Substitutions in a nanobody against a DUF3906 domain-containing protein

The target, a DUF3906 domain-containing protein from Paenibacillus: MEMSSVYLYRLEAATASHTLDCVVVASSEEEAFAQAEVLMDKGMMGMEWNELSIVEKKRISKGAGYVFVKKLP
The starting nanobody: EVQLQASGGGLVQAGGSLRLSCAASGRTLIGYTVAWFRQAPGKEREFVTAIGWSGIFTSYTDSVKGRFTISRDNAKNTVYLEMNSLKPEDTAVYYCATFLGWSLERSRRAGGLDYWGQGTQVTVSS

Predicted structure:
Amino acid sequence: MEMSSVYLYRLEAATASHTLDCVVVASSEEEAFAQAEVLMDKGMMGMEWNELSIVEKKRISKGAGYVFVKKLP
Amino acid sequence: EVQLQASGGGLVQAGGSLRLSCAASGRTLIGYTVAWFRQAPGKEREFVTAIGWSGIFTSYTDSVKGRFTISRDNAKNTVYLEMNSLKPEDTAVYYCATFLGWSLERSRRAGGLDYWGQGTQVTVSS
Repeated sequence: MEMSSVYLYRLEAATASHTLDCVVVASSEEEAFAQAEVLMDKGMMGMEWNELSIVEKKRISKGAGYVFVKKLP
Repeated sequence: EVQLQASGGGLVQAGGSLRLSCAASGRTLIGYTVAWFRQAPGKEREFVTAIGWSGIFTSYTDSVKGRFTISRDNAKNTVYLEMNSLKPEDTAVYYCATFLGWSLERSRRAGGLDYWGQGTQVTVSS
């Protein structure tokens, strides 16, 4: 069995009115985009988008993760 | 580095059908948007269609909607263009291209694509 490094990817998708963050575990950019597309398809709430971008990645290790800062209304 | 190979072109009478293939080597296209463009004699390359990885997200230029269908077989690392109801105006060299990313919007622009295959000639006679 061959194992590549595994990363925690953060992707963004954008619509005219919203941004979406998608976090996936993958060993390549290709896999990250593919997994993100599947998740976006499952998680759609009628939103339309046509672009995904990788904005961050981190090696998988104890303590790896992302902090998302949200503004209150 | 990715190498793309478009194939399946030929001579066909108006109303006929052809199926083009875009095979990739050197790198997988899994995860990436792939686009088809065409160039008729004396004209600039024009967008025909693009497809996302799952096949659910597609884009078509208006002149081919209802006649052309893009699909992909990710196990074969290949994208297909099924062309039906062909017209003499469809005569062109057809190219497939990618930028190794995911964007249907970027893929509508020739300048947005970084890797281009060799073209395949489609000739539709009247």

Residues are numbered sequentially along each chain. The site on the target combines a helix, with Glu29, Glu30, Glu31, Phe33, Ala34, Glu37, Val38, Met40 and Asp41, a loop with Met47, Glu48 and Trp49, and a strand with Asn50, Glu51 and Leu52. It is rich in acids, with hydrophobic patches between them.

In the starting design, the binder's Arg27 in CDR1 forms a salt bridge with target Glu30. In CDR2, Trp53 lies against Ala34, Ser54 hydrogen-bonds to Glu37, and Phe57 rests on Glu37 and Trp49. In CDR3, Trp102 and Leu104 pair backbone to backbone with Leu52 and Asn50. This design is the first template; a later design replaces it only if its predicted binding is better. The structures are computed, and so is every verdict on binding, which rests on how a structure prediction model rated the interface; nothing here is measured.

What happens when the template takes G52L, F57Y, G101M and E105L together? Gly52 only grazes target Glu37, Phe57 lies against Glu37 and Trp49, Gly101 grazes Phe33, and Glu105 has no lasting contact. Predicted binding is reduced, and the template stays. The model no longer settles on a reliable placement, so no new contacts can be read. Adding bulk at two glycines may crowd the interface, but the four substitutions cannot be separated.

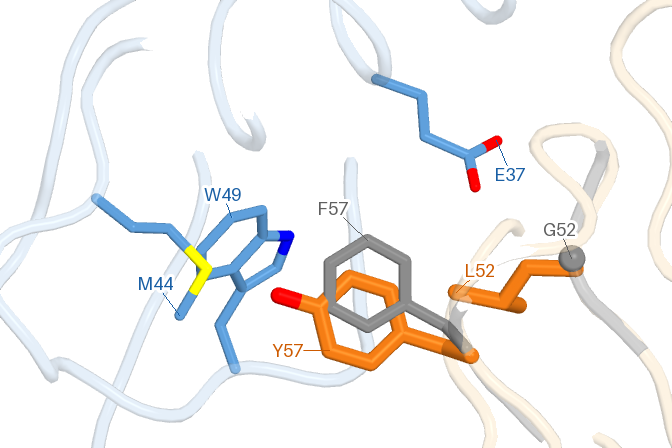
Close-up of F57Y and G52L laid onto the earlier design's pose, with old side chains gray, new ones orange and target residues Glu37, Met44 and Trp49 blue. Throughout, dashed lines are the polar contacts of just the one model drawn; the text goes by what most predictions agree on, which may be fewer bonds.

What if the same template instead takes R27G, G52R, I56L and G101S? Arg27 holds the salt bridge to target Glu30, while Gly52, Ile56 and Gly101 make only slight contact with Glu37, Asp41 and Phe33. This design is less likely to bind, by the model, and is not carried forward. Its placement is again uncertain. R27G removes a positive charge facing an acid, which may contribute, though nothing isolates it from the other three.

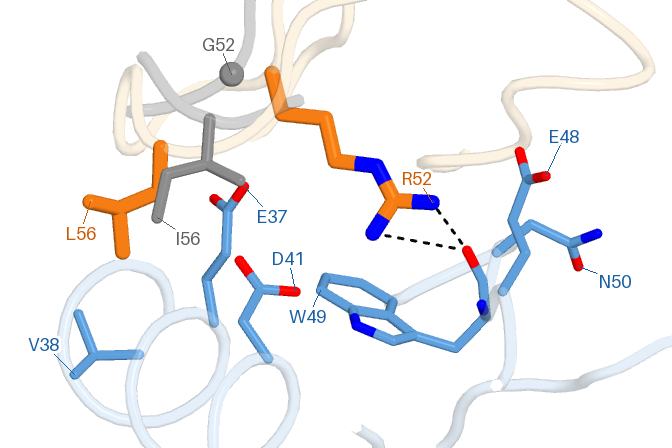
Close-up of G52R and I56L, with target residues Glu37, Val38, Asp41, Glu48, Trp49 and Asn50.

How does a single substitution, L104R, fare in CDR3? Leu104 pairs with target Asn50 through the backbone and rests its side chain on the same residue. The modelled interaction gets stronger, and this design becomes the template. Arg104 keeps the backbone pairing and adds side-chain hydrogen bonds to Asn50 and to the backbone of Trp49. The pose also shifts, bringing Ile56 against Met40. A likely reason is that arginine can hydrogen-bond with this polar stretch where leucine cannot.

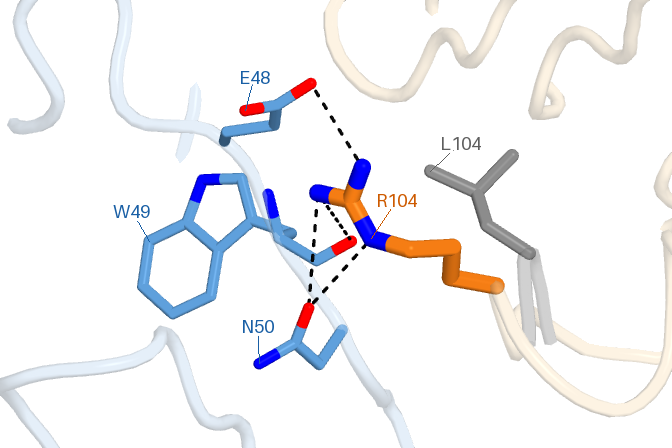
Close-up of L104R, with the old binder laid onto the new pose and target residues Glu48, Trp49 and Asn50.

Can position 104 do without a side chain, as in R104G? In the template, Arg104 hydrogen-bonds to target Asn50 and the backbone of Trp49, besides its backbone pairing with Asn50. The substitution is predicted to be very damaging, so the template keeps its arginine. The model loses a dependable placement. Glycine offers neither arginine's hydrogen bonds nor the packing that leucine gave, which probably explains much of the loss.

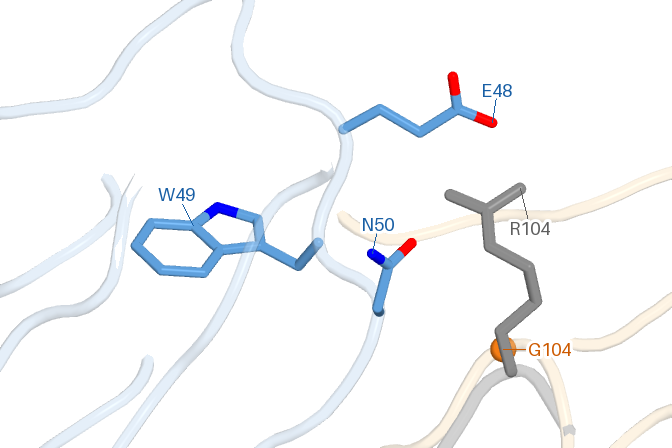
Close-up of R104G, with target residues Glu48, Trp49 and Asn50.

What does S103D do next door? Ser103 hydrogen-bonds to target Glu51. Predicted binding is greatly reduced, and the template is kept. No trustworthy set of new contacts emerges. The simplest inference is charge: aspartate puts a negative group beside the negative Glu51, where serine is neutral.

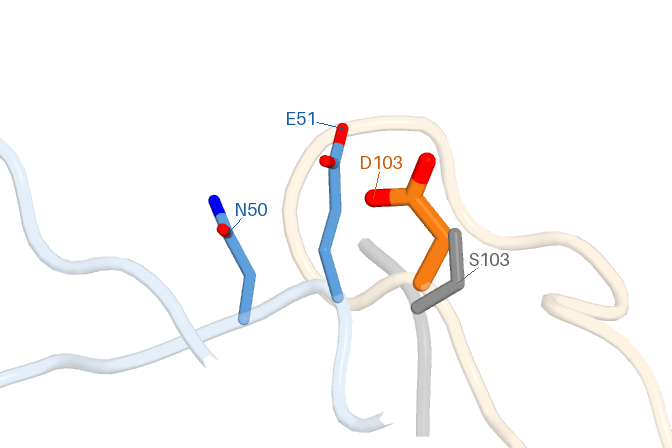
Close-up of S103D, with target residues Asn50 and Glu51.

Suppose the template takes I56S, L100K, S103T and R104Y at once. Ile56 lies against target Met40 and Asp41, Leu100 against Glu30 and Phe33, Ser103 hydrogen-bonds to Glu51, and Arg104 bonds to Trp49 and Asn50. Does the combination help? By the model it is far less likely to bind, and it is dropped. The interface is not placed reliably. Two hydrophobic side chains become polar or charged where they met hydrophobic target residues, a plausible cost, but no single substitution can be blamed.

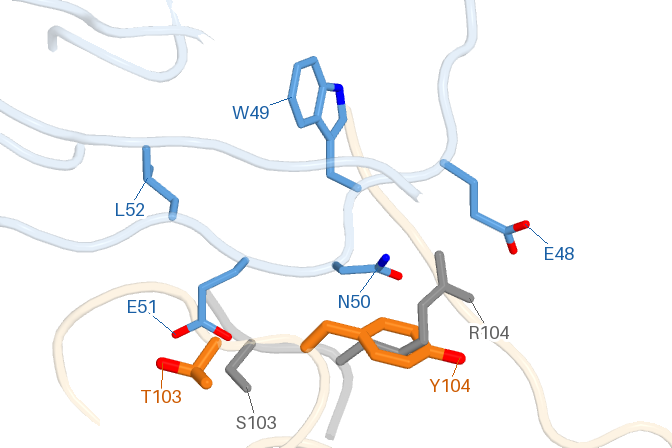
Close-up of R104Y and S103T laid onto the earlier design's pose, with target residues Glu48, Trp49, Asn50, Glu51 and Leu52.

What follows from I30L, W53Y, G55Q and I56G, spread over CDR1 and CDR2? Ile30 touches target Glu30; Trp53 lies against Ala34 and its backbone hydrogen-bonds to Glu37; Gly55 grazes Glu37; Ile56 rests on Met40 and Asp41. The combination is predicted to strengthen binding by a large margin, and it becomes the template. Leu30 now reaches Glu30, Glu31 and Ala34, Tyr53 adds Val38, and the backbone of Gly56 hydrogen-bonds to Asp41. Ser54 trades its side-chain hydrogen bond to Glu37 for one to Asp41, and Phe57 gains Asp41 but loses Leu52. Closer contact along the helix may underlie the gain; the credit belongs to the set, not to any one member.

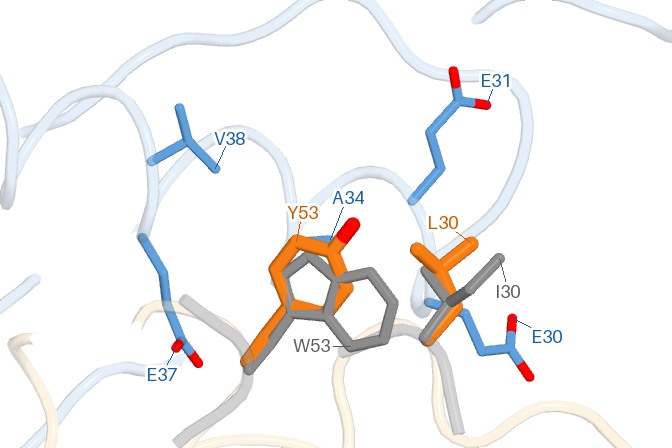
Close-up of I30L and W53Y, with target residues Glu30, Glu31, Ala34, Glu37 and Val38.

Would larger side chains suit this template, as in G31K, S54Y and G56Y, combined with the slightly smaller L100V? Gly31 sits lightly near target Glu30, Phe33, Ala34 and Glu37. Ser54 bonds to Glu37 and Asp41, Gly56 bonds to Asp41 through its backbone, and Leu100 covers Glu30 and Phe33. The modelled interaction gets much weaker, and the template stands. No reliable contacts remain to compare. Crowding at three small residues is a reasonable inference, though the substitutions came together.

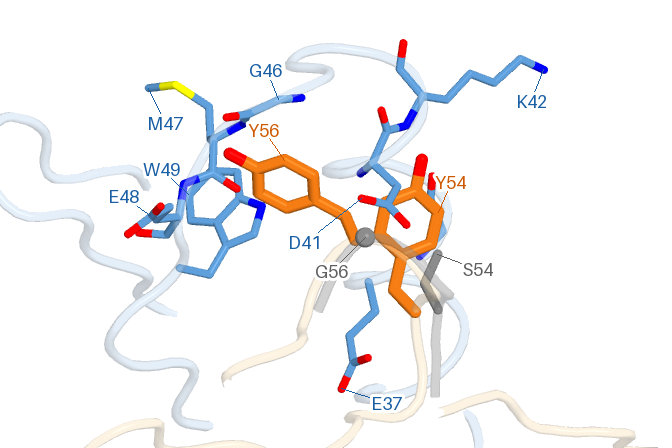
Close-up of S54Y and G56Y laid onto the earlier design's pose, with target residues Glu37, Val38, Asp41, Lys42, Gly46, Met47, Glu48 and Trp49.

Does A110V matter, given that Ala110 in CDR3 has no lasting contact with the target? It is predicted to be highly damaging, and the template is unchanged. Val110 does not reach the target either; the one listed loss is the packing of Ser54 on Asp41. These contacts do not explain so large a drop.

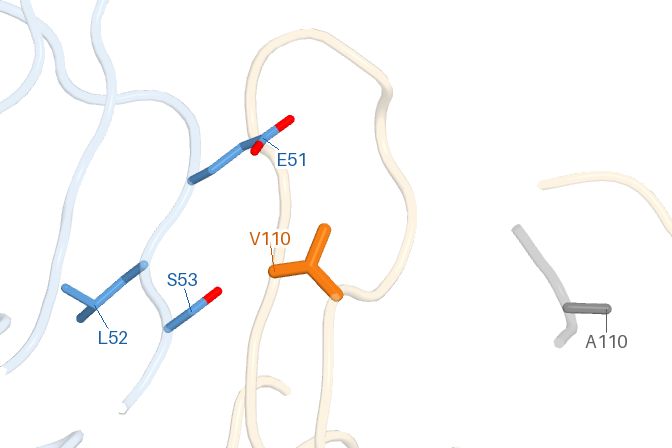
Close-up of A110V, with the old binder laid onto the new pose and target residues Glu51, Leu52 and Ser53.

What about Y32R in CDR1, where Tyr32 only skims target Glu30? Predicted binding is essentially unchanged, so the template remains. Arg32 makes no lasting contact, despite a charge that could suit an acidic helix. Since Tyr32 contributed little contact, there was little to lose.

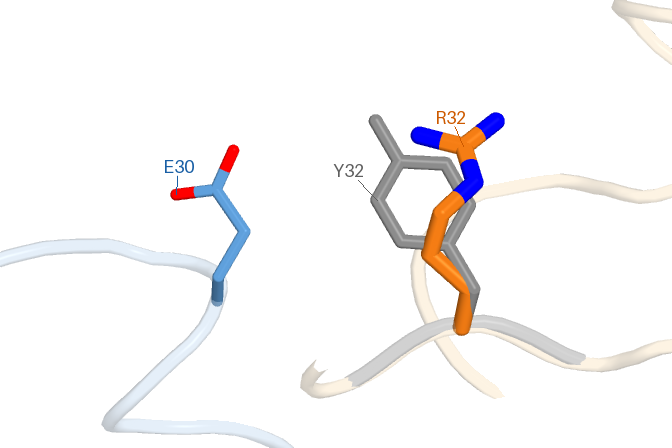
Close-up of Y32R, with target residue Glu30.

How does the template respond to R27L, G31S, Y53W and W102Y? Arg27 forms the salt bridge with target Glu30, and Gly31 lies close to the helix. Tyr53 covers Ala34 and Val38, and Trp102 rests on Trp49 and Glu51, hydrogen-bonds to the backbone of Trp49 and pairs with Leu52. The design is predicted to bind far less well and is set aside. Its placement cannot be trusted. Exchanging a charged residue for a greasy one opposite Glu30 and trimming the large Trp102 could both cost something, but the result does not divide the blame.

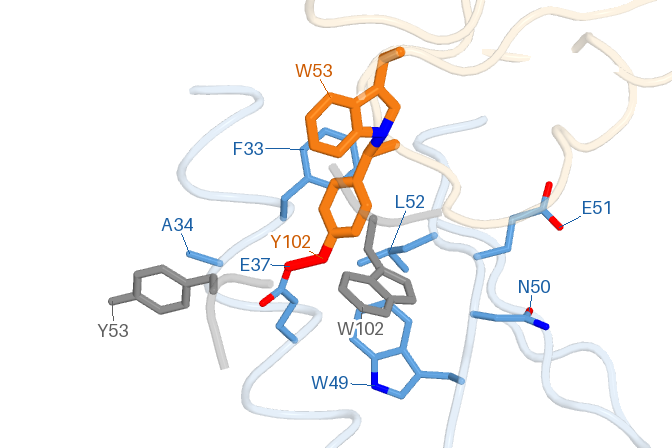
Close-up of W102Y and Y53W, with target residues Phe33, Ala34, Glu37, Trp49, Asn50, Glu51 and Leu52.

And Y53W, Q55G, G56L and R104V? Tyr53 touches target Ala34 and Val38, Gln55 grazes Asp41, Gly56 bonds to Asp41 through its backbone, and Arg104 bonds to Trp49 and Asn50. Predicted binding falls sharply, and the template holds. Here the contacts are readable. Trp53 exchanges Val38 for Glu37, Leu56 lies on Asp41 without the backbone bond, and Val104 keeps only its backbone pairing and packing with Asn50. Ser54 swings back to Glu37, and both it and Phe57 leave Asp41. The lost hydrogen bonds are a likely part of the cost, shared among the substitutions.

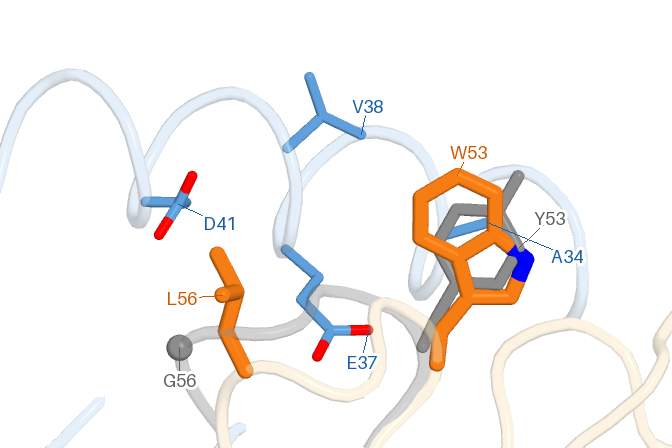
Close-up of Y53W and G56L, with target residues Ala34, Glu37, Val38 and Asp41.

Can Gly31 become proline, in G31P alone? The glycine makes light contact with target Glu30, Phe33, Ala34 and Glu37. The model judges this design much less likely to bind, and the template keeps Gly31. A dependable pose is lost. Proline is bulkier and more rigid than glycine, and probably fits poorly so close to the helix.

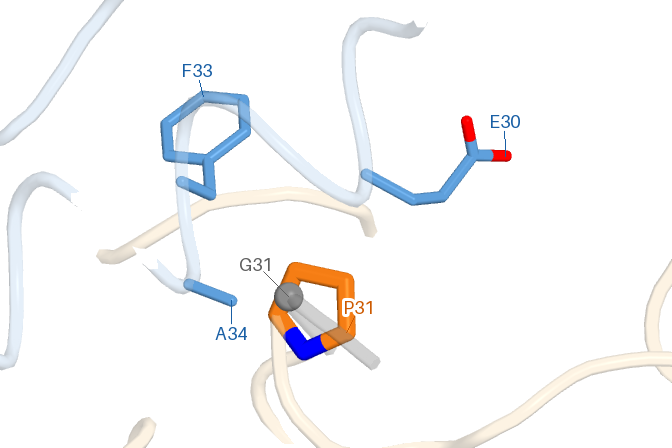
Close-up of G31P, with target residues Glu30, Phe33 and Ala34.

Is F57Y, a single added hydroxyl, acceptable on this template? Phe57 lies against target Glu37, Met40, Asp41 and Trp49. Predicted binding drops by a wide margin, and the phenylalanine stays. Tyr57 keeps Glu37, Asp41 and Trp49 but loses Met40, and Ser54 no longer rests on Asp41. The added polarity may suit the surroundings of Met40 poorly, although such modest contact changes leave much of the drop unexplained.

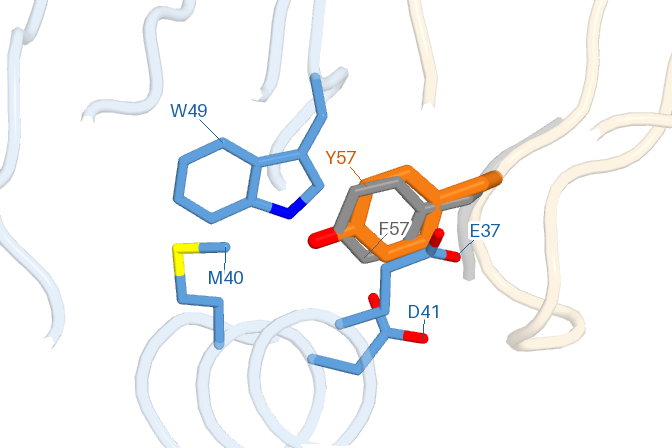
Close-up of F57Y, with target residues Glu37, Met40, Asp41 and Trp49.

What do R27F, L30E, Y53F and G101D do together? Arg27 pairs with target Glu30, Leu30 covers Glu30, Glu31 and Ala34, Tyr53 lies on Ala34 and Val38, and Gly101 skims Phe33 and Glu37. The set is predicted to weaken binding severely, and the template is retained. No new contacts can be trusted. One positive charge disappears and two negative ones arrive near an acidic helix, so repulsion is a fair inference for the set as a whole.

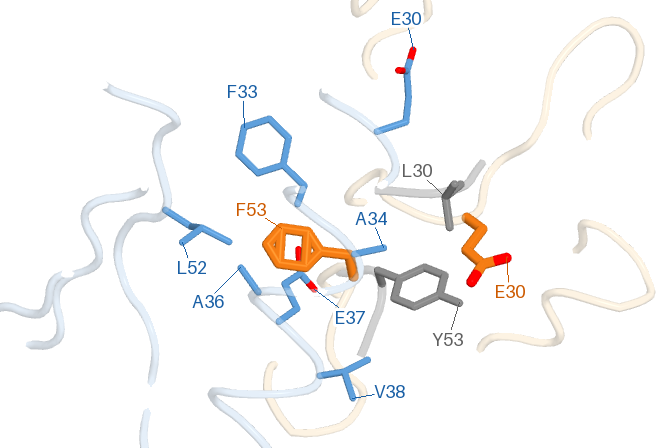
Close-up of Y53F and L30E laid onto the earlier design's pose, with target residues Glu30, Phe33, Ala34, Ala36, Glu37, Val38 and Leu52.

Does R27K, which keeps the charge, preserve the role of Arg27 opposite target Glu30? The substitution is predicted to be tolerated, with no real change, so the template stays as it is. Lys27 only grazes Glu30, and the salt bridge is no longer seen. Retaining a positive charge near the acid may be enough here.

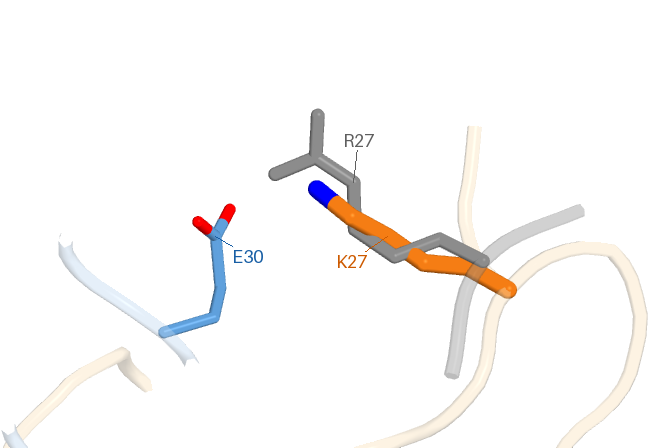
Close-up of R27K, with target residue Glu30.

Finally, what of Y32R, V34M, G52S and G56L? Tyr32 and Gly52 barely meet target Glu30 and Glu37, Val34 has no lasting contact, and Gly56 bonds to Asp41 through its backbone. Predicted binding is greatly reduced, and the template is not replaced. Yet there are gains: Ser52 and Ser54 hydrogen-bond to Glu37, Leu56 rests on Met40 and Asp41, and Arg104 forms a salt bridge with Glu48. Against these, Tyr53 loses Val38, and both Ser54 and Gly56 lose their bonds to Asp41. Y32R alone was neutral, so the harm probably involves the other substitutions, but the contacts do not say which.

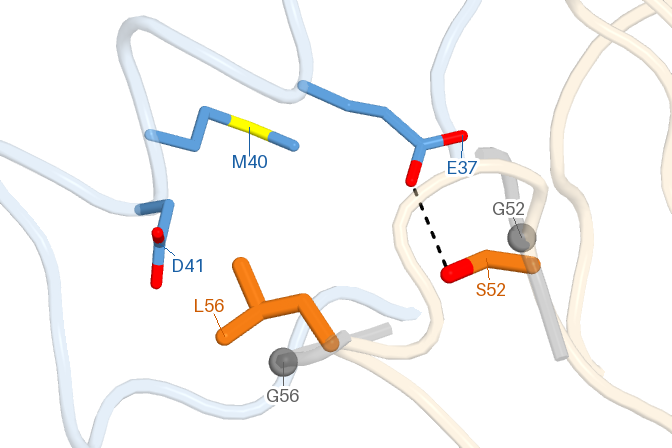
Close-up of G56L and G52S, with target residues Glu37, Met40 and Asp41.

The best design overall combines L104R with I30L, W53Y, G55Q and I56G, and its predicted binding is far better than that of the starting design: EVQLQASGGGLVQAGGSLRLSCAASGRTLLGYTVAWFRQAPGKEREFVTAIGYSQGFTSYTDSVKGRFTISRDNAKNTVYLEMNSLKPEDTAVYYCATFLGWSRERSRRAGGLDYWGQGTQVTVSS

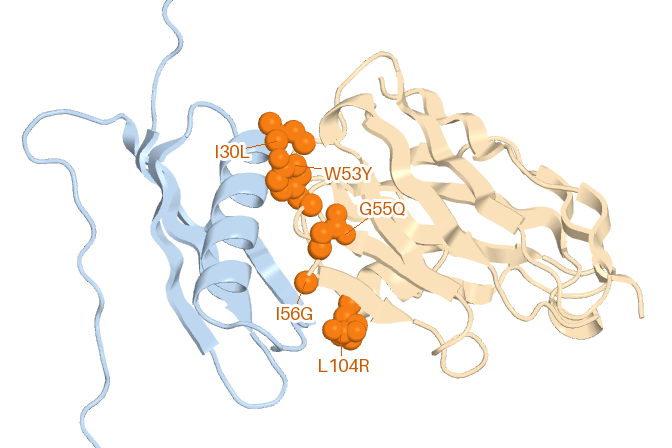
The whole final complex, with the target pale blue, the binder pale orange and the side chains that differ from the start shown as orange spheres.

What does this target want from a binder? The predictions favor a surface that answers its acids with hydrogen bonds or positive charge and covers its hydrophobic patches closely. The clearest lesson is at position 104: arginine, bonding to target Asn50 and the backbone of Trp49, is favored over leucine, and glycine is strongly disfavored. Beside it, small, neutral Ser103 suits Glu51, and aspartate does not. Phe57 is best left without a hydroxyl, and Gly31 should not become proline. At position 27, a positive charge facing Glu30 is favored, with lysine as good as arginine; Tyr32 can change to arginine at no predicted cost.

Other lessons are less certain because the substitutions came in groups. Leu30, Tyr53, Gln55 and Gly56 work well as a set, with Leu30 and Tyr53 covering the helix and Gly56 bonding to Asp41 through its backbone. Ser54, Leu100 and Trp102 also make substantial contacts, and every group that altered one of them fared worse. The same holds for the glycines at 52 and 101, so extra bulk there is a risk. The predictions also advise against adding negative charge near the acidic helix. Ala110 is a caution: a residue that never touches the target can still matter greatly to the predicted result.